# Side-chain substitutions in a minibinder against an archaeal nucleotidyltransferase domain

The surface covered by the binder is made of two target loops and the helical stretches beside them. It mixes small and hydrophobic residues with a group of lysine and arginine side chains. The target is an archaeal polymerase beta nucleotidyltransferase domain-containing protein, possibly just one domain of it, and the binder is a 64-residue minibinder that meets it with two helices.

Target sequence: MMTLLKNNAAKILTVFSLSPGSRLNRKTLQEKTKMNNIILDKTINQLVNFNFLSKDKNFFLLNFKNKETRDILKIISEDYNKLKQMPLYSYFMILDIFEEISKIKNIGNVYLFGSYSKLIFKENSDIDFAVVSEKVNKKEVNKTIQKLEKRFNKKIEMHFFTKEFYKNKKDPLVKEIIQQGVKLN

Starting binder sequence: MSKKEKFEKIRQMVEELFEQLAALEEILDKIGLIENNPEIKEKFDDFQFFLIDVLDKADEEEKQ

Structure prediction before any mutation:
């Protein structure tokens, strides 16, 4: 469940979740998240203000005395494990794509499948998503996807289904999405 | 020592463990020991999440 925190905060906390006791400076956080400097500084300050992080000189640490920090770290770790701990840059790309398509009215259920969900993707691999929705505006989705393809220099394939998706379990594509895909919402 | 002081001591000791574990993990990573023995990283992660569970149980016990 990626909905309780903004993606920027989730990215920083994911970096910490890889070694929860680590002490990380701003430079390391920037290198691992690839965040814009203004956004990074704002997000770090928010996490400190909300007691998710503590600051010790120029290092940041998870604040384990705070129950909310422990709870959110478990969610962050579960979300990253759900995507099989794919390389961070790819994981953060998937988070960003999902955030943008989640803003679309009536988007419905969203699945990641194909090579990315199986961790067999290569540099030129398409990113495959399935959308199960009765009412989504396909033109709006395609517009959003075109912007994301340009942003990430990746081909993004959107596969649209209605509720018949859940009844059509013999279809090989439907089987793949249900059995080997990852539901993002 | 009061009940509150006992549980604060537990929290402080766990924080010190996290710091020492992270420092040790960094050294083991730099000398290639984690790369050659990835199960070490797995156990470090398991133990740190176990310590998080200890803090949760300590909070629950303090409320009683």

On the target, one loop runs from Ser19 to Ser22, and the other carries Phe64 and Lys65. The helix following the second loop presents Arg70, Leu73, Lys74 and Ser77.

Every structure and binding effect described here comes from computation, not measurement. Each mutant carries one substitution and is compared with the parent sequence, meaning the best design up to that point.

## Tyrosine in place of Phe18

What happens to computed binding with tyrosine in place of Phe18, in the binder's first helix?

Result: Computed binding goes down sharply. Phe18 rests against target Gly21 and Phe64, whereas the mutant cannot be placed on the target with confidence. Tyrosine adds only a hydroxyl, so a reasonable inference is that this spot lacks room for a longer side chain or a partner for a polar tip. The parent sequence keeps Phe18.

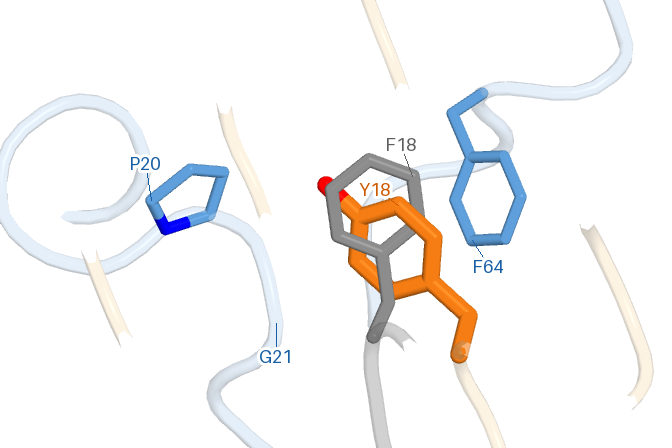
Tyrosine in place of binder Phe18 is shown near target Pro20, Gly21 and Phe64, with the old side chain gray, the new one orange and target residues blue. Each close-up shows one of several predicted models, with close polar atoms joined by dashes; the text goes by what most predictions agree on, which may be fewer bonds.

## Glycine in place of Glu15

How does a mutant with glycine in place of Glu15, also in the first helix, compare?

Result: Predicted binding is about the same. Binder Glu15 forms a salt bridge with target Lys65, while glycine makes no lasting contact. The ion pair seems to contribute little, as is common where water competes for both charges. With no gain, Glu15 stays.

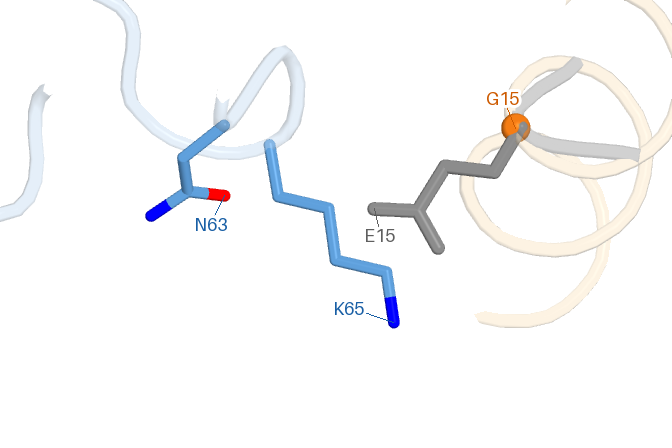
Glycine in place of binder Glu15 is shown with target Asn63 and Lys65.

## Glutamine in place of Leu55

What is the effect of glutamine in place of Leu55, in the binder's second helix?

Result: The substitution is predicted to impair binding. Leu55 lies against target Phe64 and Arg70, and the mutant has no reliable bound arrangement. Leucine suits both an aromatic ring and the hydrocarbon stretch of an arginine, while a polar amide probably covers them less well. Leucine is retained.

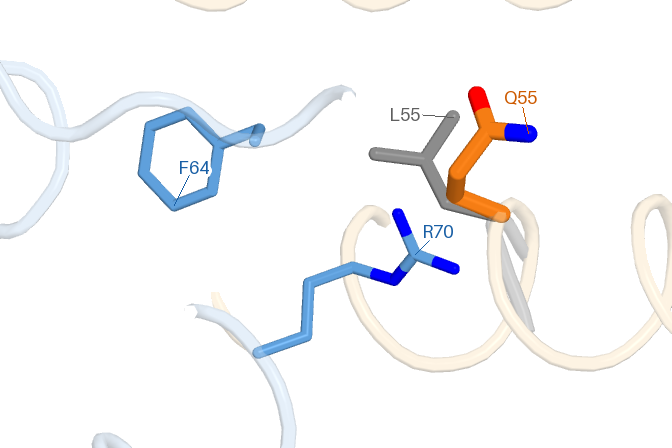
Glutamine in place of binder Leu55 is shown beside target Phe64 and Arg70.

## Glutamine in place of Ile52

One helical turn earlier, how does glutamine in place of Ile52 fare?

Result: There is a large predicted loss. Binder Ile52 also nestles against target Phe64 and Arg70, and again the model cannot settle on how the mutant binds. Isoleucine probably forms part of the interface's nonpolar center, where an amide would give up its water without finding new hydrogen bonds. Ile52 remains.

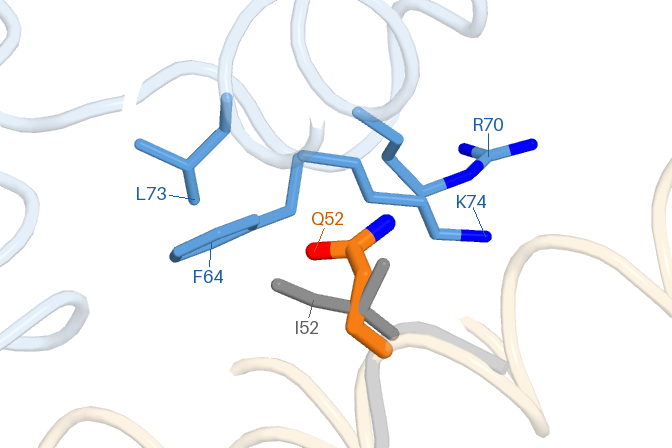
Glutamine in place of binder Ile52, with the mutant laid onto the parent's pose, is shown among target Phe64, Arg70, Leu73 and Lys74.

## Asparagine in place of Asp45

What follows from asparagine in place of Asp45, in the second helix?

Result: Computed binding goes up. Binder Asp45 only grazes target Leu18, but asparagine forms hydrogen bonds to the backbone of target Ser17 and Leu18. Its amide can donate to backbone carbonyls, which a charged aspartate cannot do, and this is the likely source of the gain.

Elsewhere, binder Arg11 loses contact with target Lys65, and binder Asp56 loses its salt bridge to target Lys67. The mutant comes out ahead nonetheless, and Asn45 enters the parent sequence.

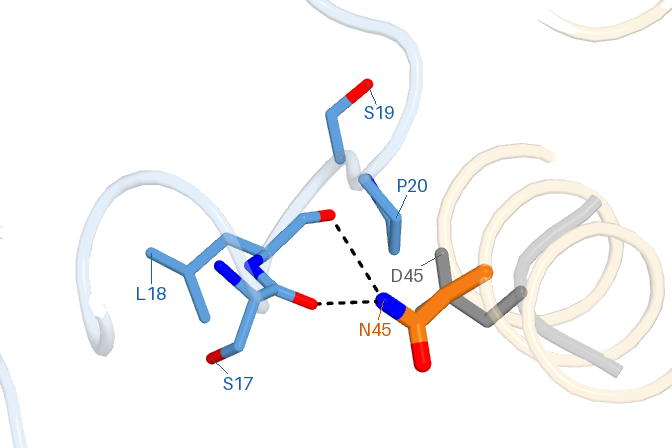
Asparagine in place of binder Asp45 is shown with target Ser17, Leu18, Ser19 and Pro20.

## Tyrosine in place of Glu19

With Asn45 present, what does tyrosine in place of Glu19 do in the first helix?

Result: Computed binding is essentially unchanged. Binder Glu19 has no persistent partner, and the tyrosine leans on target Arg23. Binder Ala22 also reaches target Ser22, and the salt bridge from binder Asp56 to target Lys67 returns. These additions bring no clear benefit, so more contact need not mean better predicted binding. The parent sequence keeps Glu19.

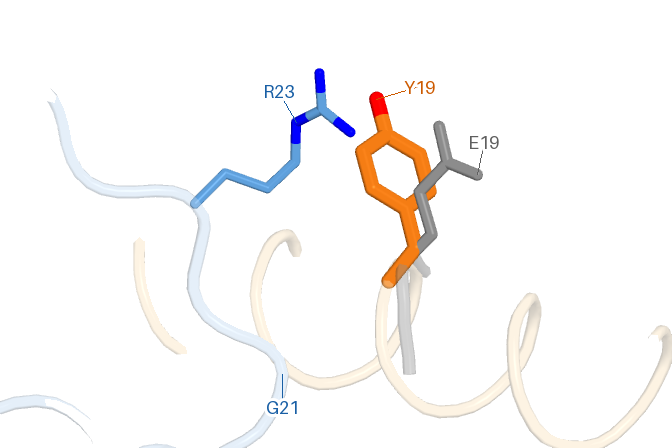
Tyrosine in place of binder Glu19 is shown near target Gly21 and Arg23.

## Methionine in place of Gln48

How does computed binding respond to methionine in place of Gln48, in the second helix?

Result: It goes down. Binder Gln48 sits against target Pro20 and makes a hydrogen bond to the backbone of target Gly21. Methionine touches both residues but has no amide to make that bond. The comparison suggests that this loop needs a polar partner as well as a fitting shape. Glutamine stays.

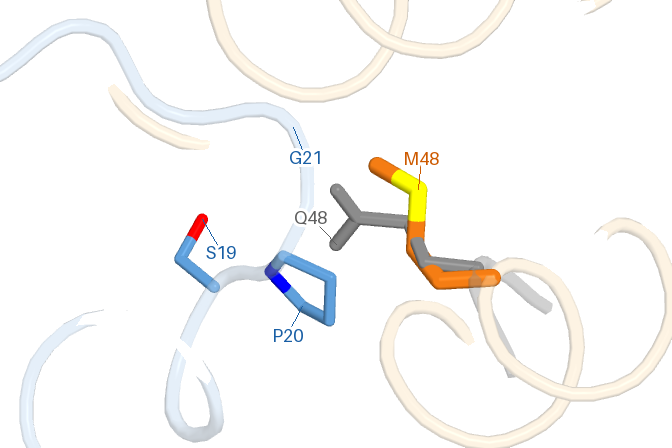
Methionine in place of binder Gln48 is shown against target Ser19, Pro20 and Gly21.

## Glutamate in place of Leu55

What is predicted for glutamate in place of the binder's Leu55?

Result: The predicted loss is large. Leucine touches target Phe64 and Arg70, whereas glutamate keeps only the Arg70 contact and forms no salt bridge there. Binder Asp56 regains its ion pair with target Lys67, which does not make up the difference. As with glutamine, the likely cost is lost nonpolar cover for Phe64, now compounded by a charge. Leu55 is kept.

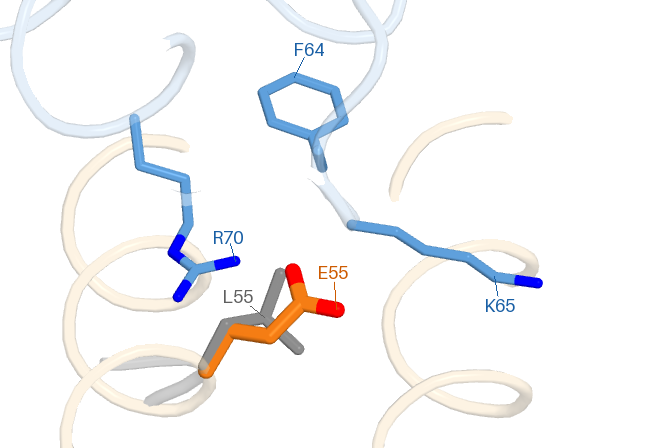
Glutamate in place of binder Leu55 is shown with target Phe64, Lys65 and Arg70.

## Alanine in place of Phe49

How does the mutant with alanine in place of Phe49, in the second helix, perform?

Result: Computed binding goes down steeply. In the parent sequence, Phe49 spans target Ser17, Pro20, Leu73 and Ser77, and alanine holds on to none of them. The backbone hydrogen bonds made by binder Asn45 and Gln48 disappear too, suggesting that the ring both fills space and steadies its neighbors.

New contacts from binder Gln12, Phe18 and Ala22, to target Lys65, Pro20 and Ser22 respectively, do not compensate. Phe49 remains.

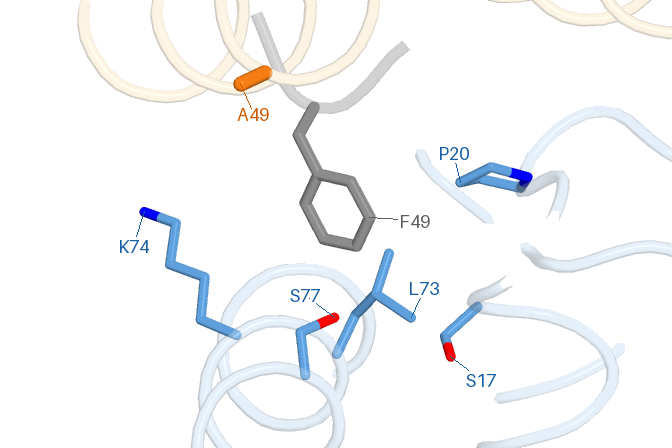
Alanine in place of binder Phe49 is shown with target Ser17, Pro20, Leu73, Lys74 and Ser77.

## Valine in place of Phe18

Back in the first helix, what comes of valine in place of Phe18?

Result: The substitution is predicted to improve binding. Valine keeps phenylalanine's contact with target Phe64 and gives up the one with target Gly21. Around it, binder Glu15 now touches target Phe64, binder Ala22 touches target Ser22, and binder Gln48 gains a hydrogen bond to target Ser19.

A smaller nonpolar side chain may let the binder settle more closely, an interpretation that also fits the loss with the bulkier tyrosine. Val18 joins Asn45 in the parent sequence.

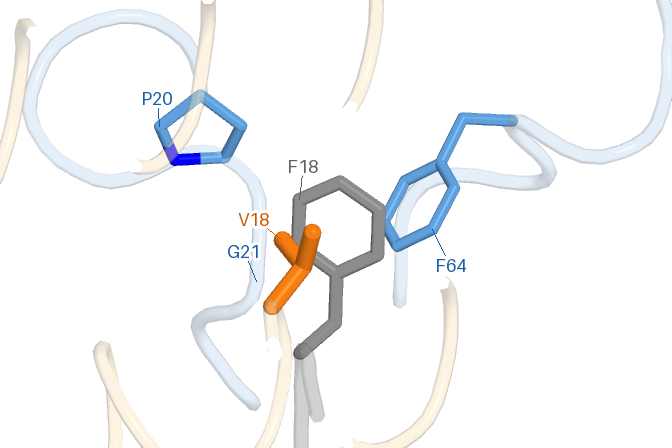
Valine in place of binder Phe18 is shown near target Pro20, Gly21 and Phe64.

## Methionine in place of Gln48, with Val18 present

What does methionine in place of Gln48 do in this new parent sequence?

Result: Again there is a predicted loss. Binder Gln48 now hydrogen-bonds to target Ser19 and the Gly21 backbone while lying against Ser19 and Pro20. Methionine preserves that packing but neither bond, and a new contact between binder Glu19 and target Leu61 does not offset the change. Both backgrounds point to the amide as the useful feature, and Gln48 is retained.

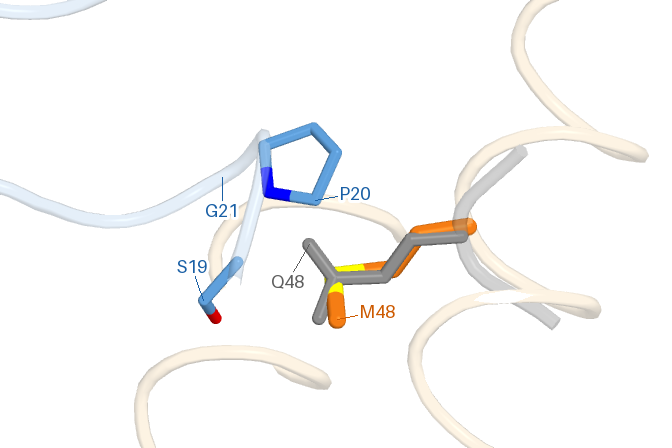
Methionine in place of binder Gln48 is shown beside target Ser19, Pro20 and Gly21.

## Tyrosine in place of Glu19, with Val18 present

How does tyrosine in place of Glu19 fare when the neighboring binder residue is valine?

Result: This time there is a predicted gain. Glu19 only brushes target Gly21 and Leu61. Tyrosine lies against Gly21, Leu61 and Phe64 and forms a hydrogen bond to the backbone of target Leu62, a role suited to a flat ring tipped with a hydroxyl.

The same substitution is neutral beside binder Phe18, where the ring meets target Arg23 instead. Valine plausibly opens the way to this better site, so the value of a substitution can depend on its neighbors. Tyr19 is carried forward.

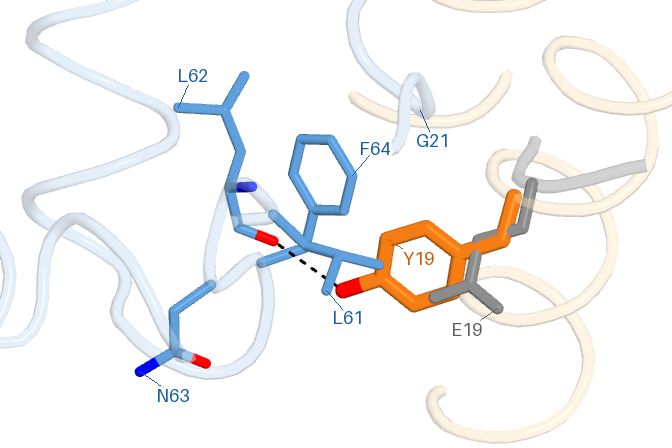
Tyrosine in place of binder Glu19 is shown with target Gly21, Leu61, Leu62, Asn63 and Phe64.

## Alanine in place of Leu21

What is the effect of alanine in place of Leu21, in the binder's first helix?

Result: Predicted binding holds about level. Neither leucine nor alanine maintains a contact with the target, and both suit a helix, so there is little at the interface to gain or lose. The parent sequence keeps Leu21.

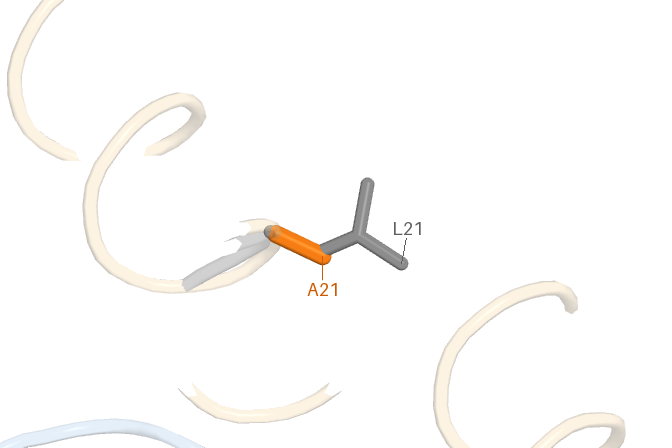
Alanine in place of binder Leu21 is shown, with no target residue close enough to be drawn.

## Alanine in place of Tyr19

What happens with alanine in place of the binder's Tyr19?

Result: Computed binding goes down. Alanine just skims target Gly21, losing tyrosine's contacts with target Leu61 and Phe64 and its bond to the Leu62 backbone. Binder Glu15 makes added contact with target Lys65, but a methyl group is apparently too short to replace the ring. Tyr19 stays.

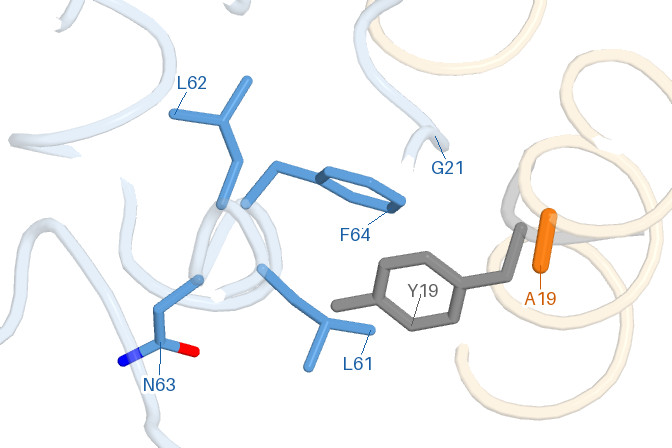
Alanine in place of binder Tyr19 is shown with target Gly21, Leu61, Leu62, Asn63 and Phe64.

## Leucine in place of Tyr19

How does leucine in place of the binder's Tyr19 compare?

Result: Leucine is predicted to impair binding. Of tyrosine's target partners it keeps only Gly21. Additional packing of binder Glu15 on target Lys65, and of binder Phe49 on target Ser17, does not close the gap. Hydrophobicity alone seems insufficient, although these mutants do not separate the value of the ring from that of its hydroxyl. Tyrosine is kept.

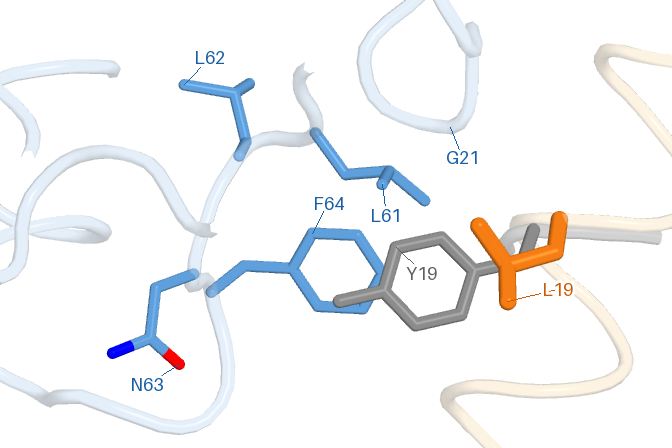
Leucine in place of binder Tyr19 is shown with target Gly21, Leu61, Leu62, Asn63 and Phe64.

## Aspartate in place of Leu55

What is the outcome of aspartate in place of the binder's Leu55?

Result: A large loss is predicted. Aspartate touches target Arg70 but loses leucine's contact with target Phe64. Binder Glu15 also parts from Phe64, while binder Gln12 gains a hydrogen bond to target Lys65. Glutamine, glutamate and aspartate all fall short here, which suggests that nonpolar packing matters more than offering the arginine a polar partner. Leu55 remains.

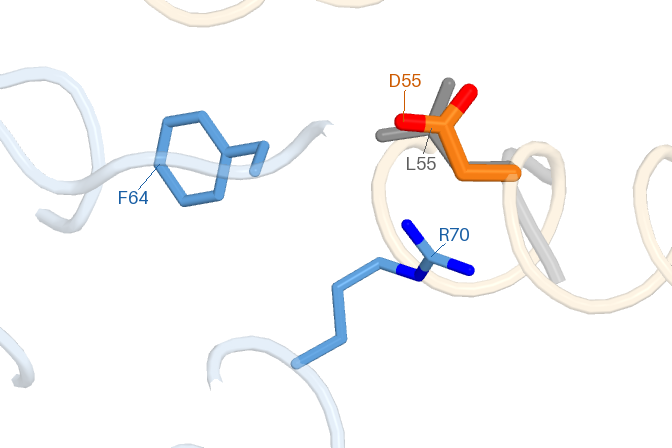
Aspartate in place of binder Leu55 is shown beside target Phe64 and Arg70.

## What this target wants from a binder

The best design carries valine in place of Phe18, tyrosine in place of Glu19 and asparagine in place of Asp45. Its predicted binding is far better than that of the starting design, and its interface is modelled with confidence.

Final binder sequence: MSKKEKFEKIRQMVEELVYQLAALEEILDKIGLIENNPEIKEKFNDFQFFLIDVLDKADEEEKQ

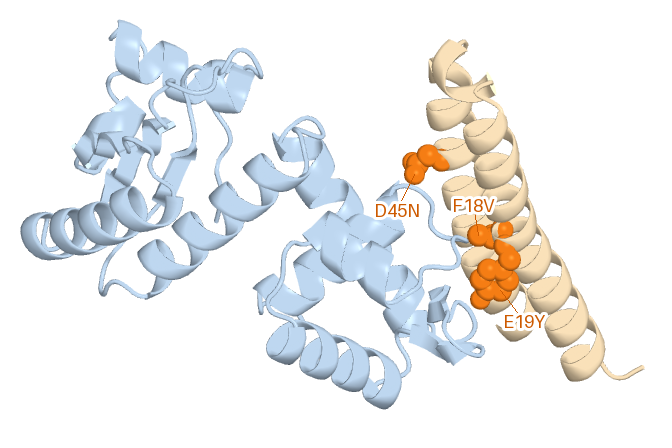
The whole final complex is shown with the target pale blue, the binder pale orange and the side chains that differ from the start as orange spheres.

The predictions favor nonpolar cover for target Phe64, supplied by binder Ile52, Leu55 and a compact Val18. They also favor a large hydrophobic side chain at binder position 49, where phenylalanine meets target Pro20, Leu73 and Ser77.

Around this center, the predictions favor hydrogen bonds to the target backbone: from binder Asn45 to Ser17 and Leu18, from binder Gln48 to Gly21, and from binder Tyr19 to Leu62. The tyrosine shows its benefit only alongside Val18. Binder Asp53, Asp56 and Asp59 form salt bridges with the basic patch at target Arg70 and Lys74, though their importance is untested. Binder positions 15 and 21 tolerate the smaller residues tried.

The predictions argue against tyrosine at binder position 18, alanine or leucine at 19, methionine at 48 and alanine at 49. They also disfavor glutamine at 52 and polar or acidic side chains at 55, even with a target arginine close by.